The starting design was a 63-residue minibinder that laid its three helices against an armadillo repeat-containing protein from Daphnia, shown here as what may be a single domain.

Target: MFTTRKQLYRKSGKKGVDRFEFLQELVNEFYQSNSLESQEQVLANLANFAYDPLNYDYIRELKIIELFLNGLQSRNPFFVEYCLKGICNLSNDPLNQEIIFKHKGLNHIKEFVKSENPDLVKHGLTTLIFLLSSAFPSDVATSDLIAQIQLLKHSENQNIKNLATIFLEESSGISSG

Starting binder: MTLLEKFARAAIENGEENSEILEEAADELEEAAEDGEDPSYIERQFFNVLTYLLIDRFSGWDR

In silico complex, binder last:
Amino acid sequence: MFTTRKQLYRKSGKKGVDRFEFLQELVNEFYQSNSLESQEQVLANLANFAYDPLNYDYIRELKIIELFLNGLQSRNPFFVEYCLKGICNLSNDPLNQEIIFKHKGLNHIKEFVKSENPDLVKHGLTTLIFLLSSAFPSDVATSDLIAQIQLLKHSENQNIKNLATIFLEESSGISSG
Amino acid sequence: MTLLEKFARAAIENGEENSEILEEAADELEEAAEDGEDPSYIERQFFNVLTYLLIDRFSGWDR
Repeated sequence: MFTTRKQLYRKSGKKGVDRFEFLQELVNEFYQSNSLESQEQVLANLANFAYDPLNYDYIRELKIIELFLNGLQSRNPFFVEYCLKGICNLSNDPLNQEIIFKHKGLNHIKEFVKSENPDLVKHGLTTLIFLLSSAFPSDVATSDLIAQIQLLKHSENQNIKNLATIFLEESSGISSG
Repeated sequence: MTLLEKFARAAIENGEENSEILEEAADELEEAAEDGEDPSYIERQFFNVLTYLLIDRFSGWDR
């Protein structure tokens, strides 16, 4: 079950400011913590908040997208996992897409289609499909990426196969541009 | 086929039980629309449900 804007407004009419402050506290804890485990849990919580579009304004103001993009480059596999899932959760929004493109996020996200971890492949592919539907589709639909994703149409993983098919169908509508 | 329809096709292929989950989500989003919720917000929430079913996304539903 998900939260609608009406449900959130009714419950947080007096608490809307509290959610921003809570997210700010999570960001502060990430940067201030001396514990890797605490940082991992903060990233998981932030990625969870990125699921709900009602949080997107707060997420942009607190620069959580940039935080996630930096985490994609970490040697810690939990940082990579939670940050990619966070990016995927927020990637179907034009303003969030602009930030992802501005900070060269596409370069990092493309690499996940080659991952040995099928969960990362699925989240990377889903993110790329949303970015393909953005204002910058030709930046996404390059011949190199299309060729790599065509290999994934033959994946034994049904979810990866389906996502690869969706990407290629969407990209064929862009090829004339 | 729209992108939304392509995701819905893929989610149903991923598991037959997903049809019922999608019907419940559609009913909730239709109620939100009747209450005046922004159409683009409703569409994004429906995409969230579809991708959750398709890729087991990290979501508030699991927390």

Helix 1 set Leu3 and Phe7 against a hydrophobic patch around the target's Ile129, while helix 2 rested on the target's Phe2. Helix 3 ran from the target's Pro53 and Tyr51 to its Lys122 and His123. All structures and binding effects described here came from a prediction model, not from laboratory experiments. Each variant was made from the incumbent, the best design up to that point, and compared with it.

The first variant combined E28H, Y41H and L54Y, and its predicted engagement of the target waned sharply. The binder's Glu28 had lain against target Met1 and Phe2, its Tyr41 had hydrogen-bonded to target Thr3 and Asp52, and its Leu54 backbone to target Asn159. The model could not place the variant reliably, so no single mutation could be blamed.

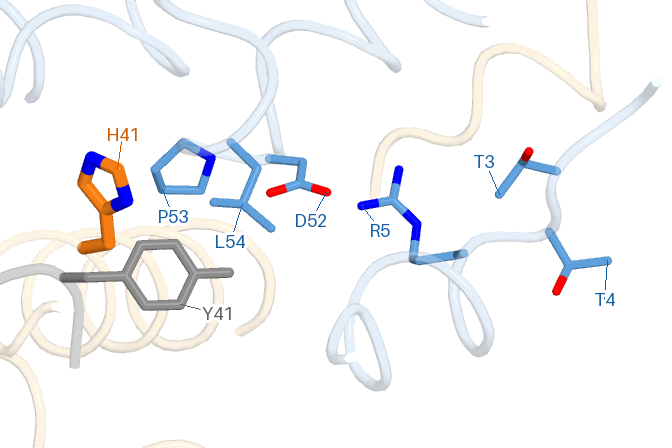
Y41H near target Thr3, Asp52 and Pro53, with the old side chain gray, the new one orange and target residues blue. Only one of the repeated predictions is pictured each time, with dashes for its possible hydrogen bonds; the text follows the consensus of the predictions, so the two can differ.

By the model's reckoning, the R44L variant was a stronger binder than the incumbent. Arg44, on helix 3, had formed a salt bridge with target Asp93; leucine instead nestled among target Pro53, Tyr56, Asn92 and Asp93. Burying a compact hydrophobic group there was probably worth more than the ion pair. The binder also resettled, and its Asp56 gained a hydrogen bond to target His123. This variant became the incumbent.

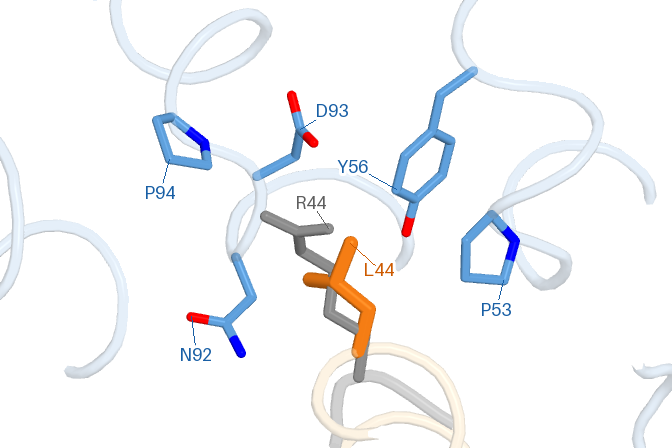
R44L among target Pro53, Tyr56, Asn92 and Asp93.

The binder bearing N14R, N48S and G60K was predicted to stick less well than the incumbent. Its Arg14 preserved a hydrogen bond to target Asn159, and Lys60 found no lasting partner. At binder position 48, the shorter serine still bonded to the backbone of target Tyr51 but lost asparagine's bond to target Tyr56, a plausible though unisolated cause.

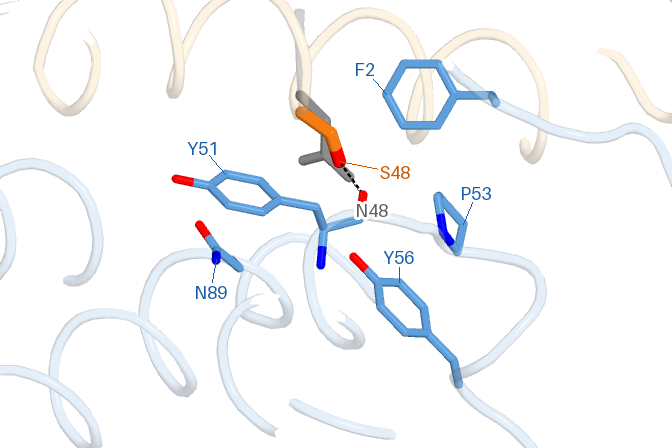
N48S near target Phe2, Tyr51 and Tyr56.

With F7V and L44M together, modelled engagement fell steeply. The binder's Phe7 had covered target Thr126, Ile129, Phe130 and Ile166, a surface that valine may be too short to span. No trustworthy complex emerged, and the effect of methionine replacing Leu44 could not be separated out.

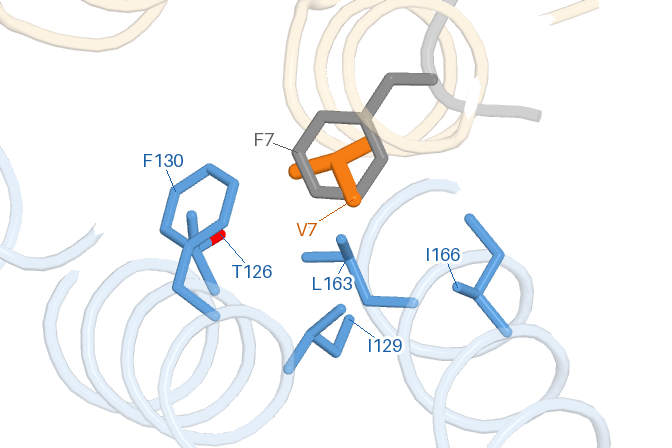
F7V facing target Thr126, Ile129, Phe130 and Ile166.

The model judged the A25L and S59Y variant a far weaker binder than the incumbent. Neither new side chain held a steady contact, and the old ones had done little, with Ser59 only grazing target Asp119. The binder moved and its Asp56 lost the bond to target His123, but the local contacts did not explain so large a drop.

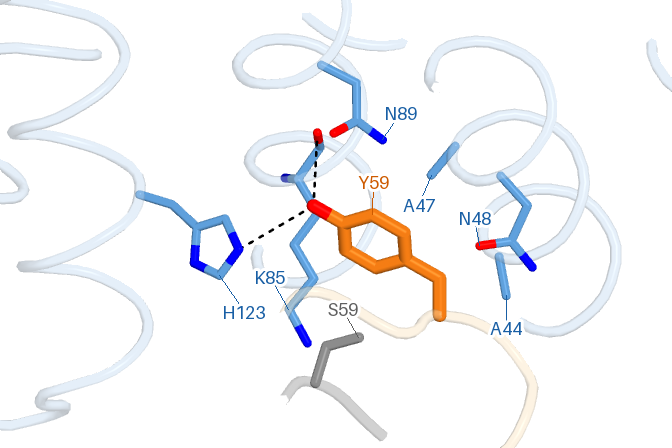
S59Y near target Lys85, Asn89 and His123, with the old binder superimposed on the new pose.

A binder carrying L44R, D56G and R63N was expected to hold the target less well than the incumbent. Arg44 recovered its salt bridge to target Asp93 but gave up leucine's broader fit. Glycine removed the carboxylate with which binder Asp56 had paired with target Lys85 and His123. Either loss could have mattered, whereas binder position 63 stayed clear of the target.

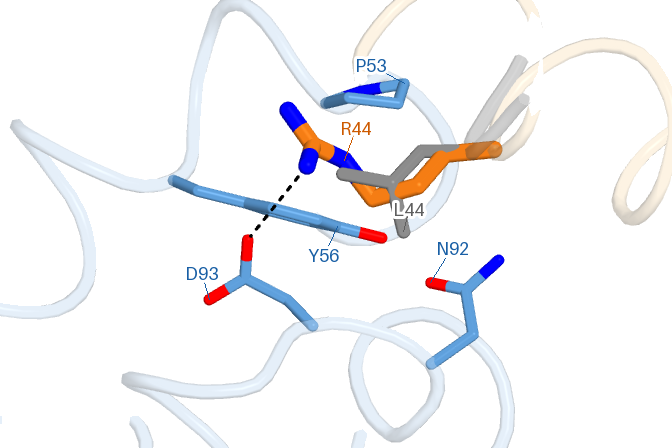
L44R beside target Pro53, Tyr56, Asn92 and Asp93.

Predicted engagement by the F7Q and E28D variant dropped greatly, and the model found no dependable placement. The binder's Glu28 had no stable contact to lose in the incumbent. Suspicion therefore fell on position 7, where a polar amide would make a poor partner for the target's Ile129, Phe130 and Ile166.

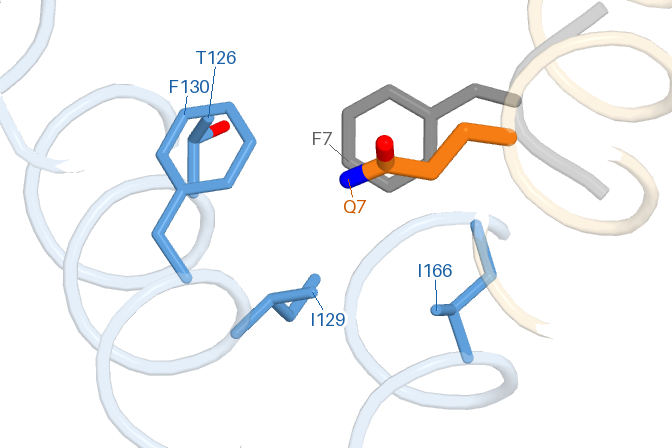
F7Q opposite target Thr126, Ile129, Phe130 and Ile166.

N48F alone gave, by the model's estimate, a much weaker binder than the incumbent. The binder's Asn48, in helix 3, had hydrogen-bonded to target Tyr56 and the Tyr51 backbone. Phenylalanine still leaned on Tyr51 but made no such bonds. The binder shifted, parting its Leu44 from target Tyr56 and its Asp56 from target His123. This site appeared to need a small hydrogen-bonding group.

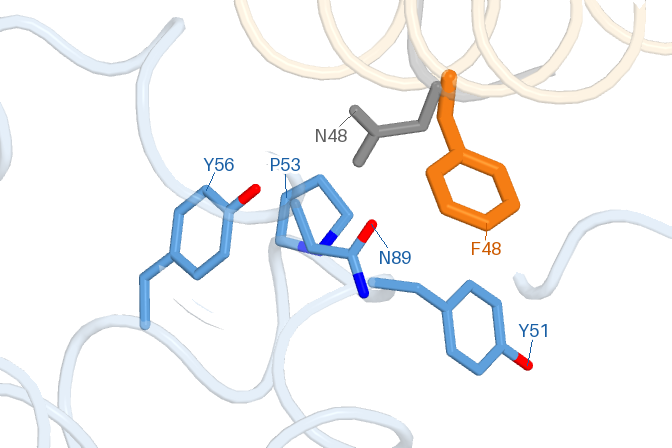
N48F near target Tyr51, Pro53, Tyr56 and Asn89.

The binder with A25G and Y41F was computed to stick about as well as the incumbent, which stayed in place. Its Gly25 only brushed target Phe2. Its Tyr41 had rested on target Pro53 and Leu54, and phenylalanine met target Arg5, Leu8 and Pro53. The hydroxyl seemed dispensable, consistent with Tyr41 having already lost its hydrogen bonds after R44L.

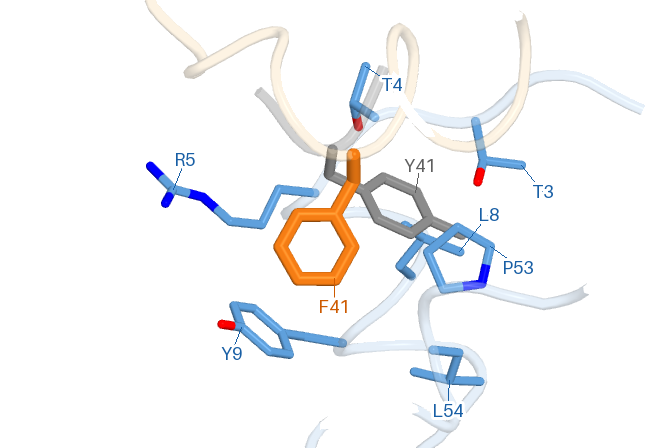
Y41F among target Arg5, Leu8, Pro53 and Leu54.

Engagement by the A10I variant persisted essentially unchanged in the prediction, and the mutation was not kept. On helix 1, Ala10 had touched target Asn162, and isoleucine reached target Ile166 as well. The binder's Ile55 meanwhile lost touch with target Thr126. There was evidently room for a larger side chain, but no net reward.

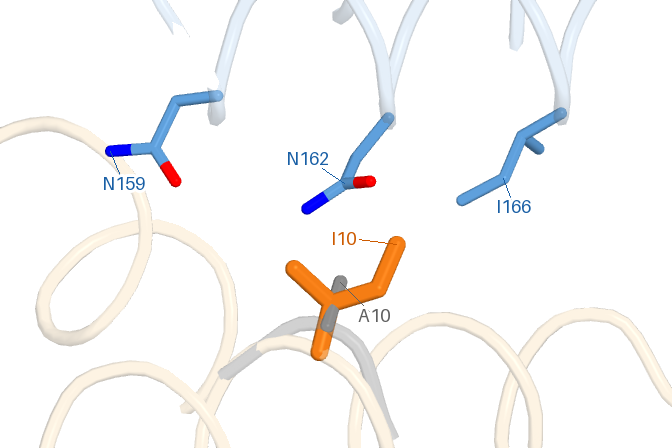
A10I beside target Asn159, Asn162 and Ile166.

The model rated F7G far weaker than the incumbent and could not settle on a bound arrangement. Here the change at binder position 7 stood alone. Glycine left nothing to cover the target's hydrophobic patch and may also have loosened helix 1, supporting the idea that the valine and glutamine variants had suffered at this same position.

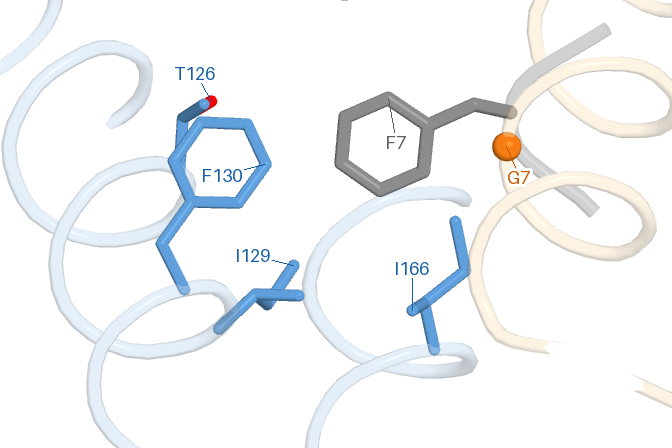
F7G across from target Thr126, Ile129, Phe130 and Ile166.

The binder bearing N14V, D35W and E37Q was predicted to hold on about as well as the incumbent, and did not replace it. Its Val14 gave up the hydrogen bond to target Asn159, Trp35 skimmed target Arg5, and Gln37 skimmed target Leu54. Although the binder repositioned, these residues seemed too peripheral to matter much.

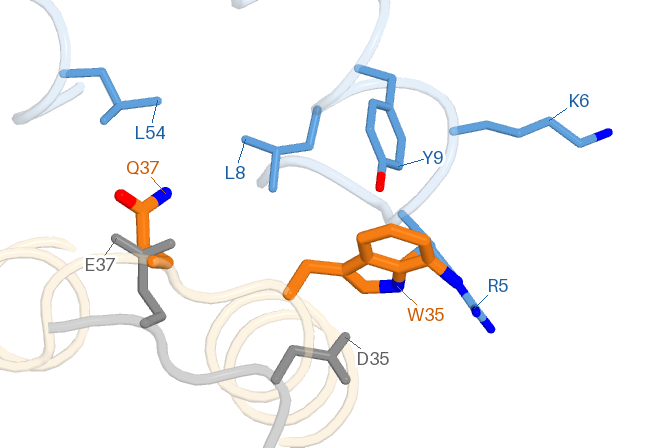
D35W and E37Q near target Arg5, Lys6 and Leu54.

Under L3K and L44N, computed engagement declined severely. The binder's Lys3 kept leucine's contacts with target Ile129 and Glu170 and added hydrogen bonds to target Asn92 and Ser133. Its Asn44 bonded to target Asn92 but no longer lay against target Tyr56 or Asp93, and the bond from binder Asp56 to target His123 broke as the binder moved. New polar contacts apparently could not repay the loss of hydrophobic side chains.

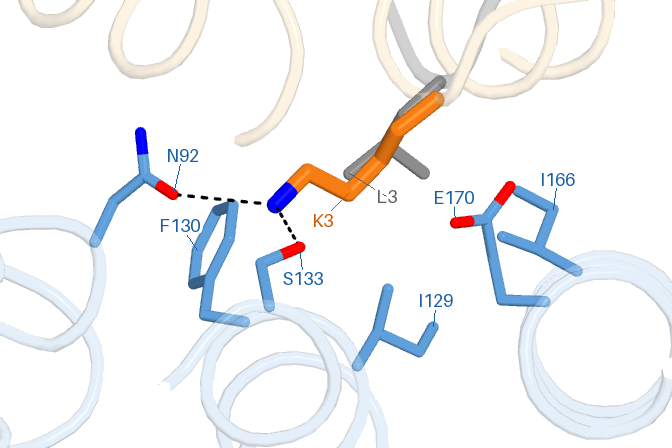
L3K near target Asn92, Ile129, Ser133 and Glu170.

By the model's account, K6Y with L29Y made a far weaker binder than the incumbent, with no credible docking. The binder's Lys6 had formed salt bridges with target Glu169 and Glu170, which neutral tyrosine cannot do. Its Leu29 had no steady target contact, though a bulky ring there might have disturbed the binder's own fold.

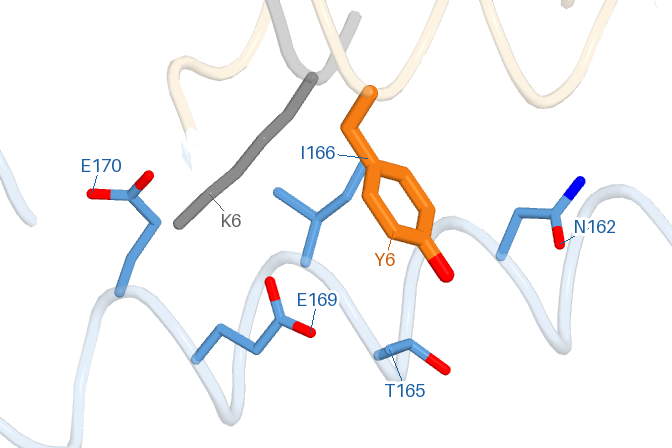
K6Y facing target Ile166, Glu169 and Glu170.

The binder carrying E28L and Y41I was expected to stick better than the incumbent, and took its place. Its Leu28 lightly touched target Thr4 and Gln7, while Ile41 met target Pro53 and Leu54 just as tyrosine had. Binder Asn48 gained a hydrogen bond to the backbone of target Asn89. A compact aliphatic group may suit the Pro53 surface, but the two mutations' contributions could not be separated.

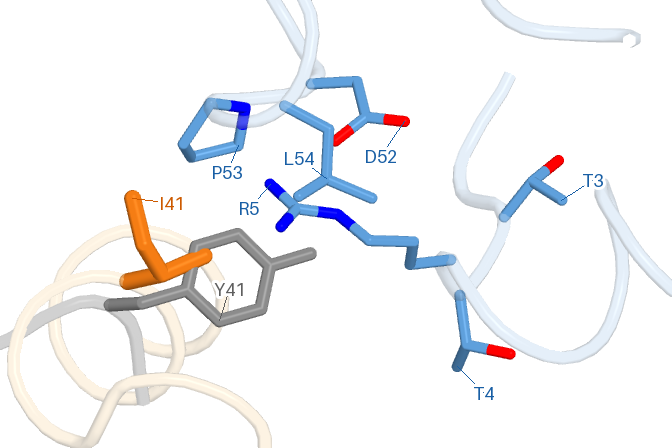
Y41I near target Thr4, Pro53 and Leu54.

Modelled engagement by the L28I and L44R variant weakened drastically. Its Ile28 lay against target Arg5 and Tyr9. Its Arg44 made a salt bridge to target Asp93 and a bond to the target Asn92 backbone, yet lost leucine's contact with target Tyr56. In the altered placement, binder Asn48 let go of target Tyr56 and Asn89, and binder Asp56 of target His123. Arginine again seemed a poorer fit than leucine.

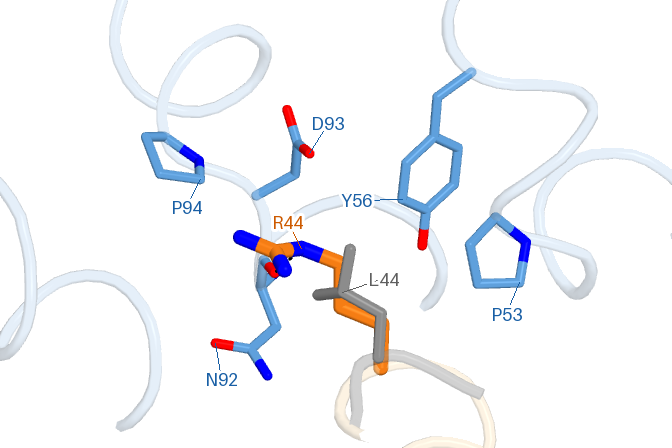
L44R next to target Pro53, Tyr56, Asn92 and Asp93.

The model ranked the L3N and N48L variant well below the incumbent as a binder and gave it no reliable position. The mutations put a polar group against target Ile129 and a hydrophobic one where binder Asn48 had bonded to target Tyr51, Tyr56 and Asn89. Both looked mismatched, and the second echoed N48F.

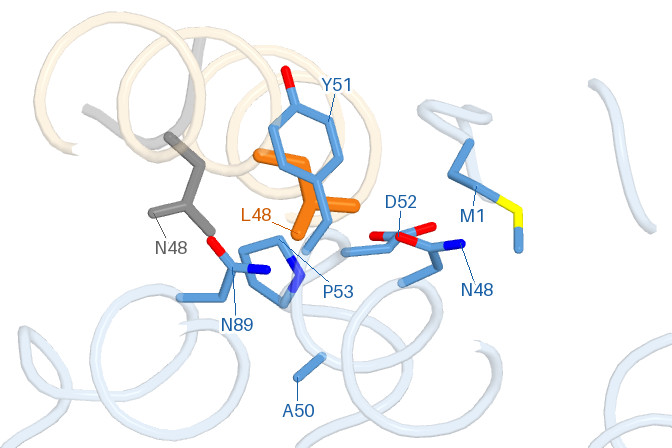
N48L near target Tyr51, Pro53 and Asn89, with the variant superimposed on the earlier design's pose.

The binder bearing F7M, E13D and I55T was predicted to stick better than the incumbent, and succeeded it. Its Met7 retained only target Phe130 among phenylalanine's partners, but its Leu3 now reached that ring too. Asp13 lost glutamate's hydrogen bond to target Asn162. Thr55 kept isoleucine's contacts with target Lys122 and His123 and added hydrogen bonds to both. Those bonds plausibly helped, and methionine may have been long and hydrophobic enough to stand in for phenylalanine, though no mutation was tested alone.

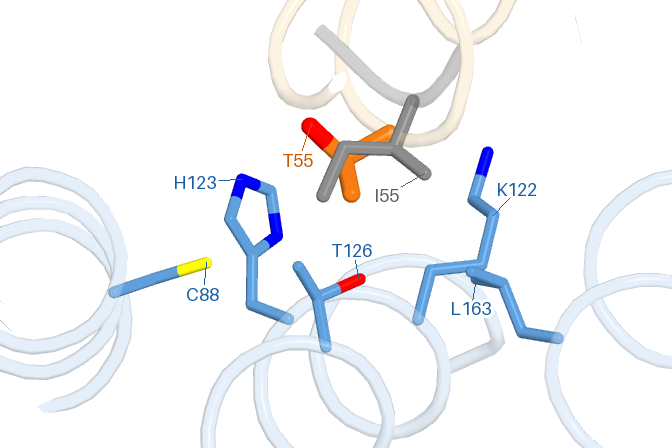
I55T beside target Lys122, His123 and Thr126.

This was the best design overall. It carried F7M, E13D, E28L, Y41I, R44L and I55T, had a confidently modelled interface, and was predicted to bind far better than the start.

Final binder: MTLLEKMARAAIDNGEENSEILEEAADLLEEAAEDGEDPSIIELQFFNVLTYLLTDRFSGWDR

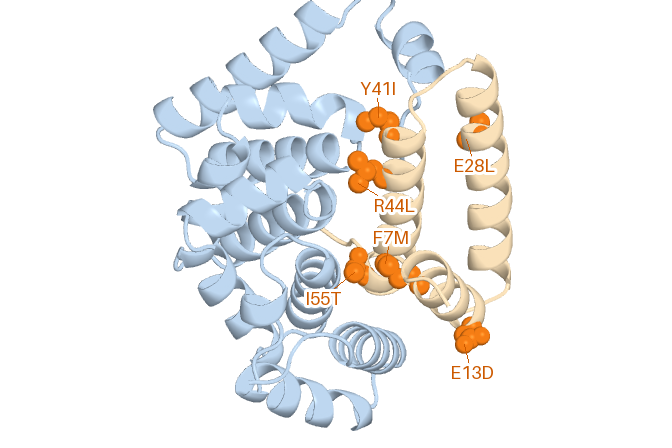
The whole final complex, with the target pale blue, the binder pale orange and side chains that differ from the start shown as orange spheres.

The predictions favored an interface carried by binder helices 3 and 1. On helix 3, they favored leucine at position 44 against target Pro53 and Tyr56, and asparagine at 48 for hydrogen bonds to target Tyr51, Tyr56 and Asn89. Aspartate at binder position 56 suited target Lys85 and His123, and every variant that lost its His123 bond fared worse. Isoleucine at 41 and threonine at 55 were favored only alongside other mutations.

On helix 1, the predictions favored a large hydrophobic residue, phenylalanine or methionine, at position 7 over target Phe130. Less directly, they supported leucine at 3 beside target Ile129 and lysine at 6 facing target Glu169 and Glu170. Binder positions 10, 14, 35 and 37 appeared tolerant. The changes to avoid, on this computed evidence, were small or polar residues at 7, arginine or asparagine at 44, and bulky hydrophobic residues at 48.